Interviewer: The target is a tautomerase, with this sequence: MPIIRVEIQEGRSPEAKERLIAALTADAVEILEVRPEQVRVLIYELPKAHWGIAGQSVARRDREKEV

The starting design is this minibinder: DEEEEFEIRNSAREFSAEISREGRSAVVKIRLNEEEGWVEVRLRFPGSFDVVELEMPPTDDLMERLVEIVFRFFRTLFRILNGDDRSEEYYRSQ

Modelled complex:
């Protein structure tokens, strides 16, 4: 049973996430020759405040760019 | 059991991927470009609950399919995540 775990920043639309689940499932079915019901897709969204780059959160970087 | 790692780099698209094995599971990690941050995709085939491992060849065919998965997942992730313009969500303020 394939488990696909996706870790991304918050901010994508619900529609985009639904499309991602469907598309990754279809890719797995085609390439691994599994049945769709065997595929799990887990999307972990991280708050921008919890996504650190070079010692600073994305949330802080975004605030400073907005000024 | 030992862990095997296989790294894929695509200079034209500036992504990297790693394929490793953890017991009866295959783990594929795909890093997108610097501006999108890091996206990790993990594929696990639990041996005790799923006969997929028994039906799939444990040799070159499995690795070849995992490499194909890396490229396909990257294209899918790139297309969907880059096609989702956050400006629409951000500006639909009511």
């Amino acid at each position: 049973m394939p488990i696909i775990r996706v870790e991304i920043q918050e901010g994508r639309s619900p529609e985009a996430k639904e499309r991602l689940i469907a598309a990754l499932t279809a890719d797995a079915v085609e390439i691994l020759e599994v049945r769709p019901e065997q595929v799990r897709v887990l999307i972990y969204e991280l708050p921008k405040a919890h996504w650190g780059i070079a010692g600073q959160s994305v949330a802080r970087r975004d605030r400073e760019k907005e000024v | 059991d030992e862990e095997e790692e296989f790294e894929i780099r695509n200079s034209a698209r500036e992504f990297s991927a790693e394929i490793s094995r953890e017991g009866r599971s295959a783990v594929v990690k795909i890093r997108l470009n610097e501006e999108e941050g890091w996206v990790e995709v993990r594929l696990r085939f639990p041996g005790s609950f799923d006969v997929v491992e028994l039906e799939m060849p444990p040799t070159d065919d499995l690795m070849e399919r995992l490499v194909e998965i890396v490229f396909r997942f990257f294209r899918t992730l790139f297309r969907i995540l880059n096609g989702d313009d956050r400006s629409e969500e951000y500006y639909r303020s009511q």

Designer: All structures and binding outcomes here are predictions from modeling, not measurements.

Interviewer: Would you expect changing the binder's Ile69 to Ala and Ser87 to Gly to loosen its hold?

Designer: Yes, the predicted hold is far looser, with no reliable placement on the target. Ile69, in the binder's second helix, rests against target Ile31 and Leu32, which alanine is probably too short to cover. Loop residue Ser87 has no lasting contact to lose.

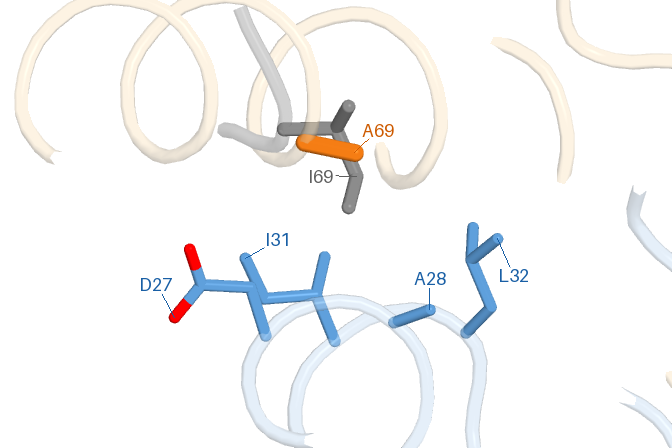
Ile69 to Ala near target Ile31 and Leu32, with the old side chain gray, the new one orange and target residues blue. The close-ups each come from a single predicted structure, whose polar contacts are dashed; only those that persist from model to model count as bonds in the text.

Interviewer: Do Ile69 to Met and Arg72 to Glu weaken binding?

Designer: Yes, in the prediction, and the complex becomes uncertain. Methionine stays hydrophobic, though it is more flexible. Arg72, along the same helix, forms salt bridges with target Asp27 and Glu30, so glutamate would likely be repelled.

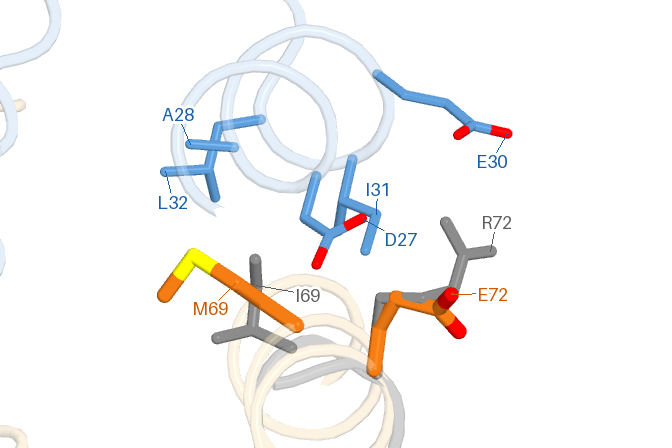
Arg72 to Glu and Ile69 to Met, with target Asp27, Glu30, Ile31 and Leu32.

Interviewer: What consequence does Pro46 to Ala with Arg72 to Glu have?

Designer: Predicted binding becomes much weaker, again without a dependable pose. Besides reversing that charge, this design replaces a rigid loop proline that touches target Met1. Either could contribute.

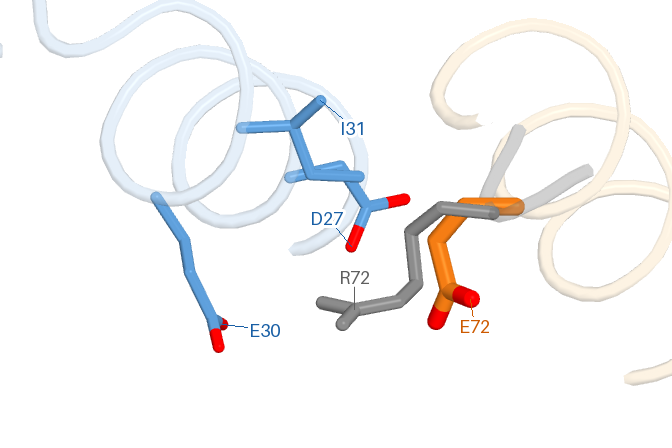
Arg72 to Glu beside target Asp27, Glu30 and Ile31.

Interviewer: Quick question: do Glu68 to Arg, Phe73 to Leu and Leu77 to Met improve binding?

Designer: No, the design is predicted to bind worse. These helix residues all start in contact with the target: Glu68 with Ile31, Phe73 with Ile4, Leu24 and Asp27, and Leu77 with Leu20. The new complex is too uncertain to show which substitution matters.

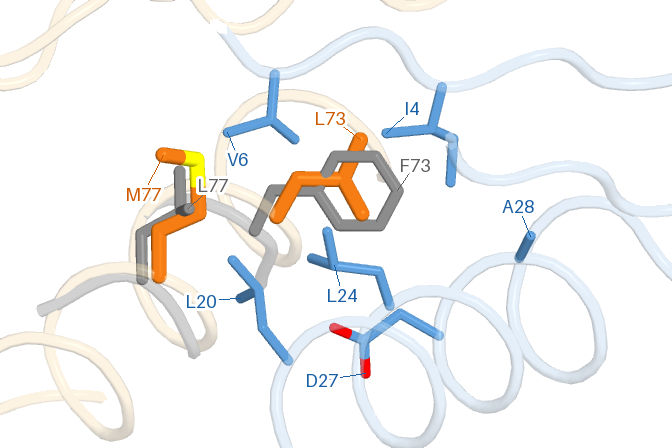
Phe73 to Leu and Leu77 to Met, with target Ile4, Val6, Leu20 and Leu24.

Interviewer: Would you expect Glu36 to Gln, Phe45 to Tyr and Thr76 to Met to loosen the hold?

Designer: Yes, greatly, and the model cannot settle on a pose. Methionine cannot reproduce Thr76's hydrogen bond to target Asp27. Tyrosine adds a hydroxyl where Phe45, on the third strand, meets nonpolar target Pro2 and Leu32. Both are plausible costs, while loop residue Glu36 has no regular contact.

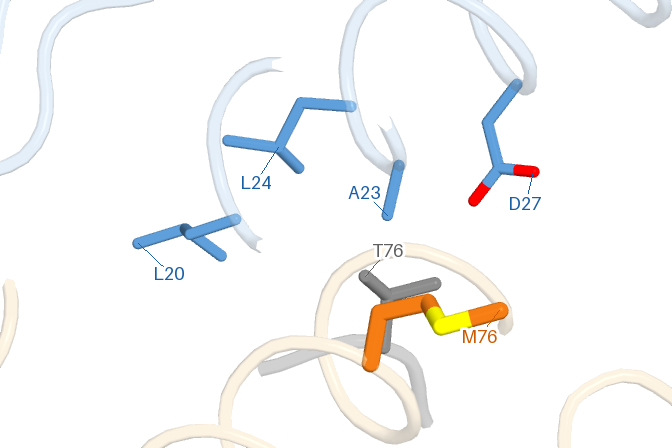
Thr76 to Met among target Ala23, Leu24 and Asp27.

Interviewer: Do Glu18 to Ala, Phe49 to Gly and Leu77 to Met weaken binding?

Designer: No, they greatly strengthen predicted binding, and this becomes the working design. Met77 keeps the contact with target Leu20 and also reaches Val6. Ala18 stays off the interface, while Gly49 just grazes target Glu7 and Trp51.

The pose also shifts, engaging the binder's fourth strand: Asp50 forms a salt bridge with target Arg12 and Leu54 meets target Pro2, although Glu53 comes near the like charge of target Glu7. Removing Phe49's bulk may permit the shift, but no substitution can take sole credit.

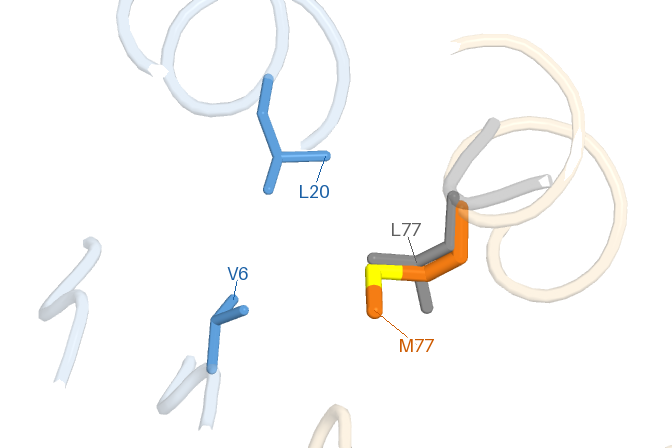
Leu77 to Met beside target Val6 and Leu20.

Interviewer: What do Leu54 to Gln and Arg72 to Ile do to that working design?

Designer: Predicted binding becomes far weaker, with no trustworthy pose. Glutamine puts a polar group where Leu54 meets target Pro2. Isoleucine might preserve Arg72's contact with target Ile31, but cannot form its salt bridges.

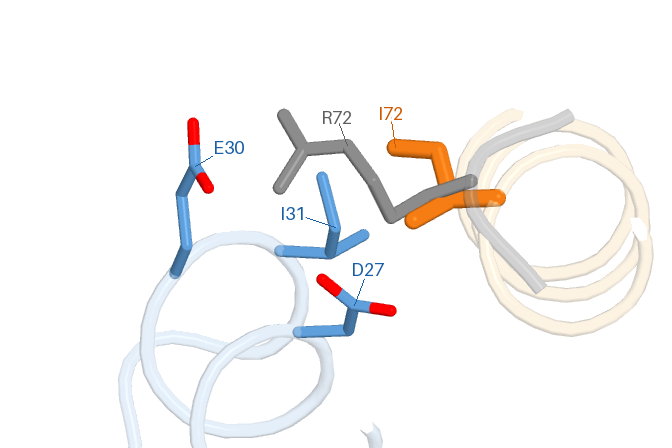
Arg72 to Ile near target Asp27, Glu30 and Ile31.

Interviewer: Do Glu40 to Gln and Phe73 to Leu make it bind better?

Designer: Yes, predicted binding goes up, and both join the working design. Position 40 has no stable contact before or after. Leu73 only brushes target Leu24, giving up the ring's contacts with target Ile4 and Asp27.

The gains lie along the fourth strand. Glu53 trades its proximity to target Glu7 for a salt bridge with Arg5, Leu54 reaches target Ile4, and Met56 reaches target Pro2. Perhaps the smaller leucine lets this strand settle. The earlier design combining Leu73 and Met77 with Arg68 fared worse, so context seems to matter.

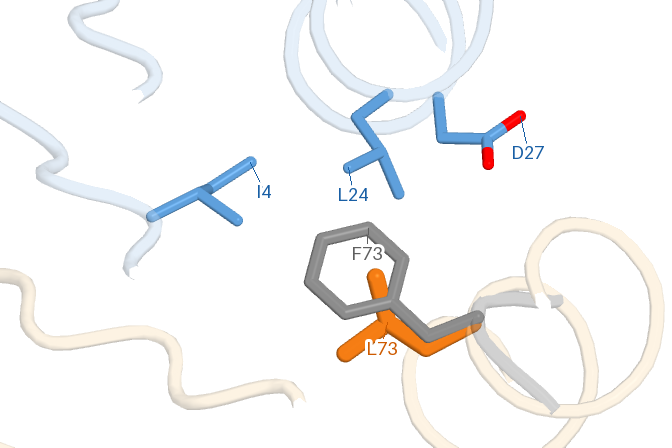
Phe73 to Leu, with target Ile4, Leu24 and Asp27.

Interviewer: Would you expect Glu53 to Ile, Glu55 to Arg and Met77 to Phe to loosen the hold?

Designer: Yes, the modeled hold loosens. Positions 53 and 55 keep their backbone hydrogen bonds to target Arg5 and Ile3, but isoleucine cannot pair with Arg5's charge. Phe77 touches target Ile8 in place of Val6. A salt bridge from binder Arg42 to target Glu7 also disappears, so lost charge pairing may be the cost.

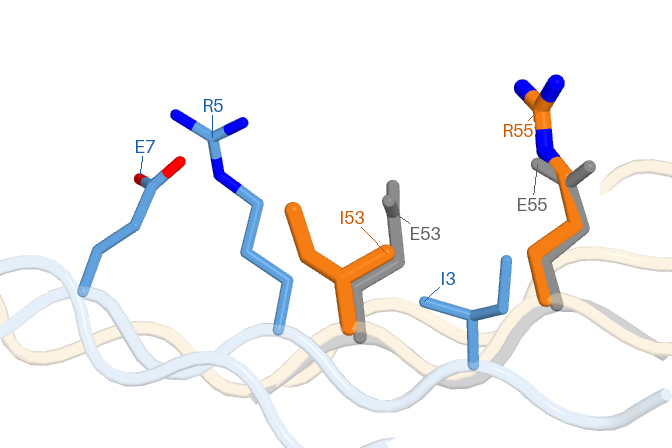
Glu53 to Ile and Glu55 to Arg, with target Ile3, Arg5 and Glu7.

Interviewer: Do Val52 to Tyr and Arg72 to Phe weaken binding?

Designer: Yes, severely in the prediction, which leaves the placement unresolved. Val52 sits lightly against the target's strand from Ile4 to Val6, where tyrosine might be too bulky. Phenylalanine offers no charge to target Asp27 and Glu30.

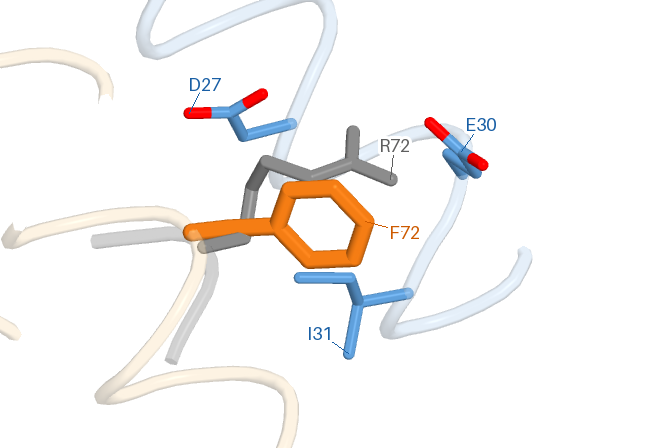
Arg72 to Phe beside target Asp27, Glu30 and Ile31.

Interviewer: What consequence do Glu55 to Pro and Glu68 to Pro have?

Designer: Binding is expected to weaken. Pro55 touches target Pro2 and Ile3, but the backbone hydrogen bond to Ile3 is gone, consistent with proline having no amide hydrogen. Pro68 loses contact with target Ile31 and may distort the helix. Nearby, binder Arg65 loses its salt bridge to target Glu33.

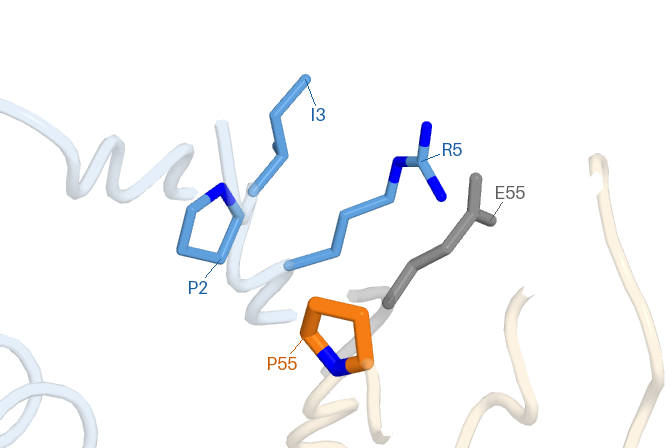
Glu55 to Pro near target Pro2, Ile3 and Arg5.

Interviewer: Do Glu53 to Leu, Met56 to Ser and Ile69 to Pro help?

Designer: No, predicted binding is far worse, and no convincing pose emerges. Leucine removes the charge facing target Arg5. Serine is small and polar where Met56 covers target Pro2 and Leu32. Proline could disrupt the helix beside target Ile31. Any of these might be responsible.

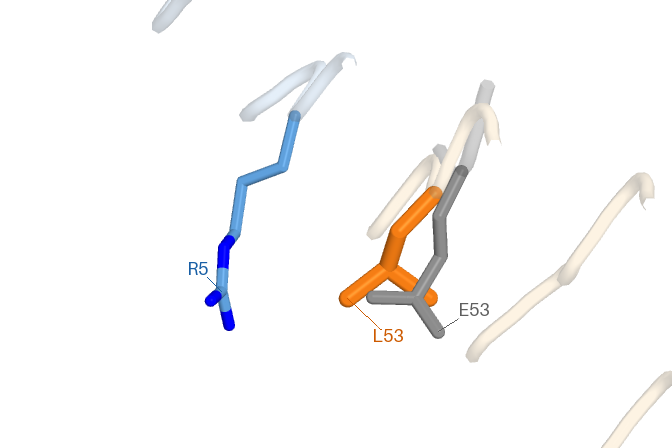
Glu53 to Leu beside target Arg5.

Interviewer: Would you expect Asp50 to Lys and Arg72 to Asn to loosen the hold?

Designer: Yes, the predicted hold is much looser and the pose is in doubt. Lysine would face target Arg12 with a like charge, and asparagine is short and neutral opposite target Asp27 and Glu30. Both undo complementary charges.

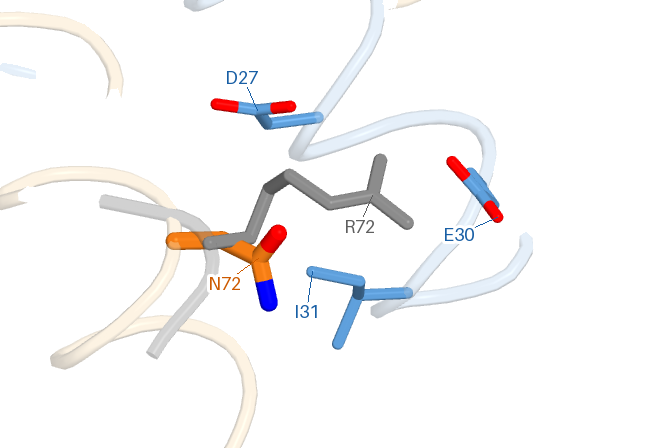
Arg72 to Asn near target Asp27, Glu30 and Ile31.

Interviewer: Do Leu73 to Ile and Met77 to Leu weaken binding?

Designer: Yes, they are predicted to. Ile73 sits more fully against target Leu24, but Leu77 keeps only Leu20, leaving target Val6 to binder Val52. The salt bridges from Arg42 to target Glu7 and from Glu53 to target Arg5 both vanish. Methionine's long, flexible chain may fit best here, since neither leucine nor phenylalanine reaches Val6.

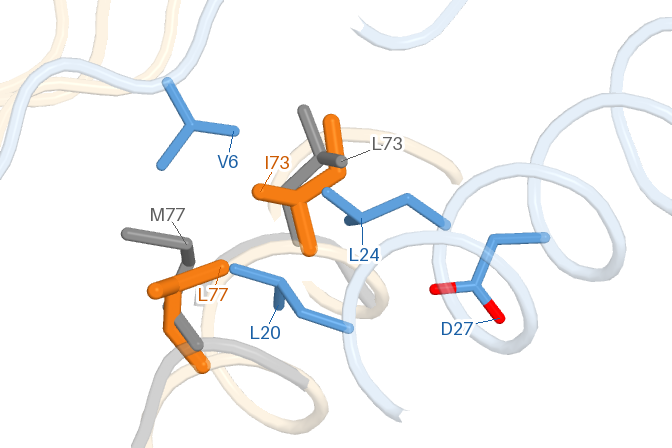
Met77 to Leu and Leu73 to Ile, with target Val6, Leu20 and Leu24.

Interviewer: What follows from Asp50 to Leu, Val52 to Ile and Glu68 to Thr?

Designer: Modeled binding becomes weaker. Ile52 makes fuller contact with target Ile4 and Val6 and reaches Leu24, while Thr68 still touches target Ile31. Leu50 stays against target Ile8 but cannot form the salt bridge to Arg12, and binder Arg42's bridge goes too. The extra packing apparently does not compensate.

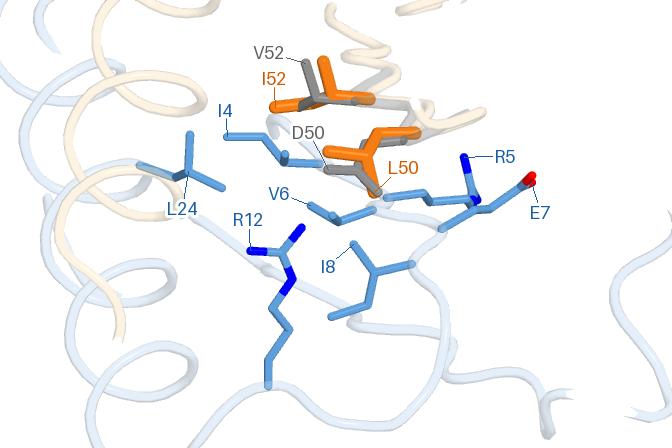
Asp50 to Leu and Val52 to Ile, with target Ile4, Val6, Ile8, Arg12 and Leu24.

Interviewer: Do Val51 to His, Glu55 to Tyr and Ile69 to Phe make it bind better?

Designer: No, it is expected to bind far worse. His51 and Tyr55 keep their backbone hydrogen bonds, though His51 loses valine's packing against target Glu7. Phe69 spreads beyond target Asp27 and Ile31 onto Ala28 and Leu32. Meanwhile, the binder's Arg42 and Glu53 lose their salt bridges, and Leu54 leaves target Ile4. The larger ring may unsettle the strand, though the contacts don't establish that.

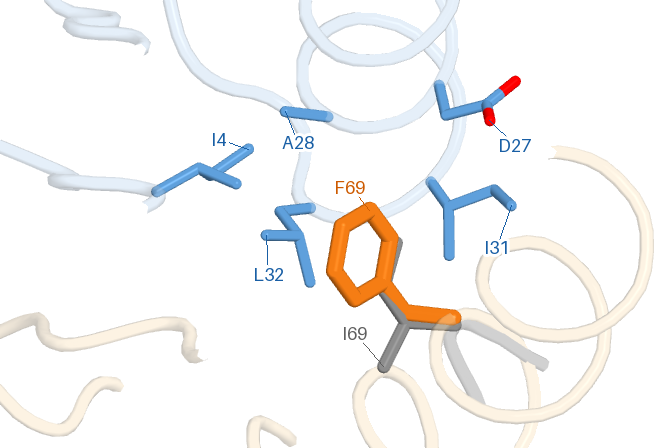
Ile69 to Phe among target Asp27, Ala28, Ile31 and Leu32.

Interviewer: Would you expect Val51 to His with Val52 to Pro to loosen the hold?

Designer: Yes, sharply, according to the model. The pose shifts, both positions lose steady contact, and binder Asp50 leaves target Ile8 and Arg12. His51 kept its backbone bond to target Glu7 in the previous design, which suggests that proline is disrupting the strand pairing.

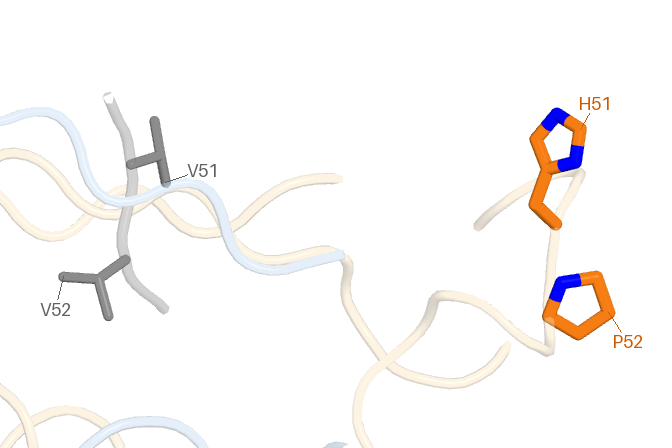
Val51 to His and Val52 to Pro, with the old binder overlaid on the new pose and no target residue near enough to draw.

Interviewer: Which design is best overall?

Designer: The working design carrying Glu18 to Ala, Glu40 to Gln, Phe49 to Gly, Phe73 to Leu and Leu77 to Met. It is predicted to bind far better than the start, with a confidently modeled interface.

Its sequence is: DEEEEFEIRNSAREFSAAISREGRSAVVKIRLNEEEGWVQVRLRFPGSGDVVELEMPPTDDLMERLVEIVFRLFRTMFRILNGDDRSEEYYRSQ

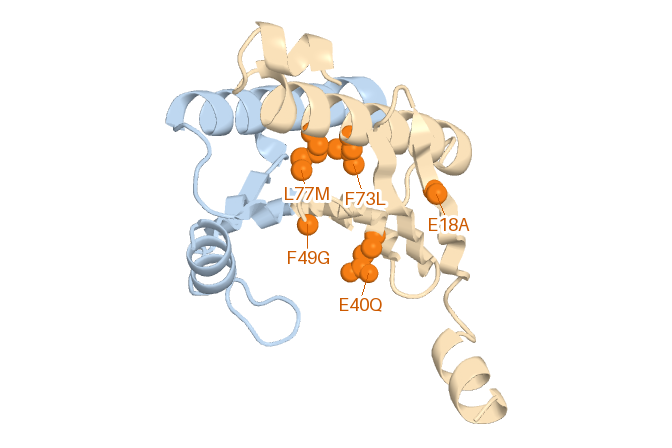
The final complex, with the target pale blue, the binder pale orange and side chains that differ from the start as orange spheres.

Interviewer: What does this target want from a binder?

Designer: The predictions favor a strand and a helix working together. Binder positions 51, 53 and 55 make backbone hydrogen bonds to target Glu7, Arg5 and Ile3. Around them, complementary charges are favored: Arg42 for target Glu7, Asp50 for target Arg12 and Glu53 for target Arg5. Hydrophobic Leu54 and Met56 cover target Ile4, Pro2 and Leu32.

On the helix, the predictions favor Arg72 opposite target Asp27 and Glu30, Arg65 opposite target Glu33, and Thr76 as a hydrogen bond partner for Asp27. Ile69 covers target Ile31, Met77 spans target Val6 and Leu20, and Ile80 and Leu81 also meet Leu20. Modest side chains appear to suit positions 49 and 73.

The models argue against replacing Arg72, putting proline in the pairing strand or helix, adding aromatic bulk at 52, 69 or 77, and trading salt bridges for hydrophobic contact. Because substitutions always come in groups here, each preference remains an inference.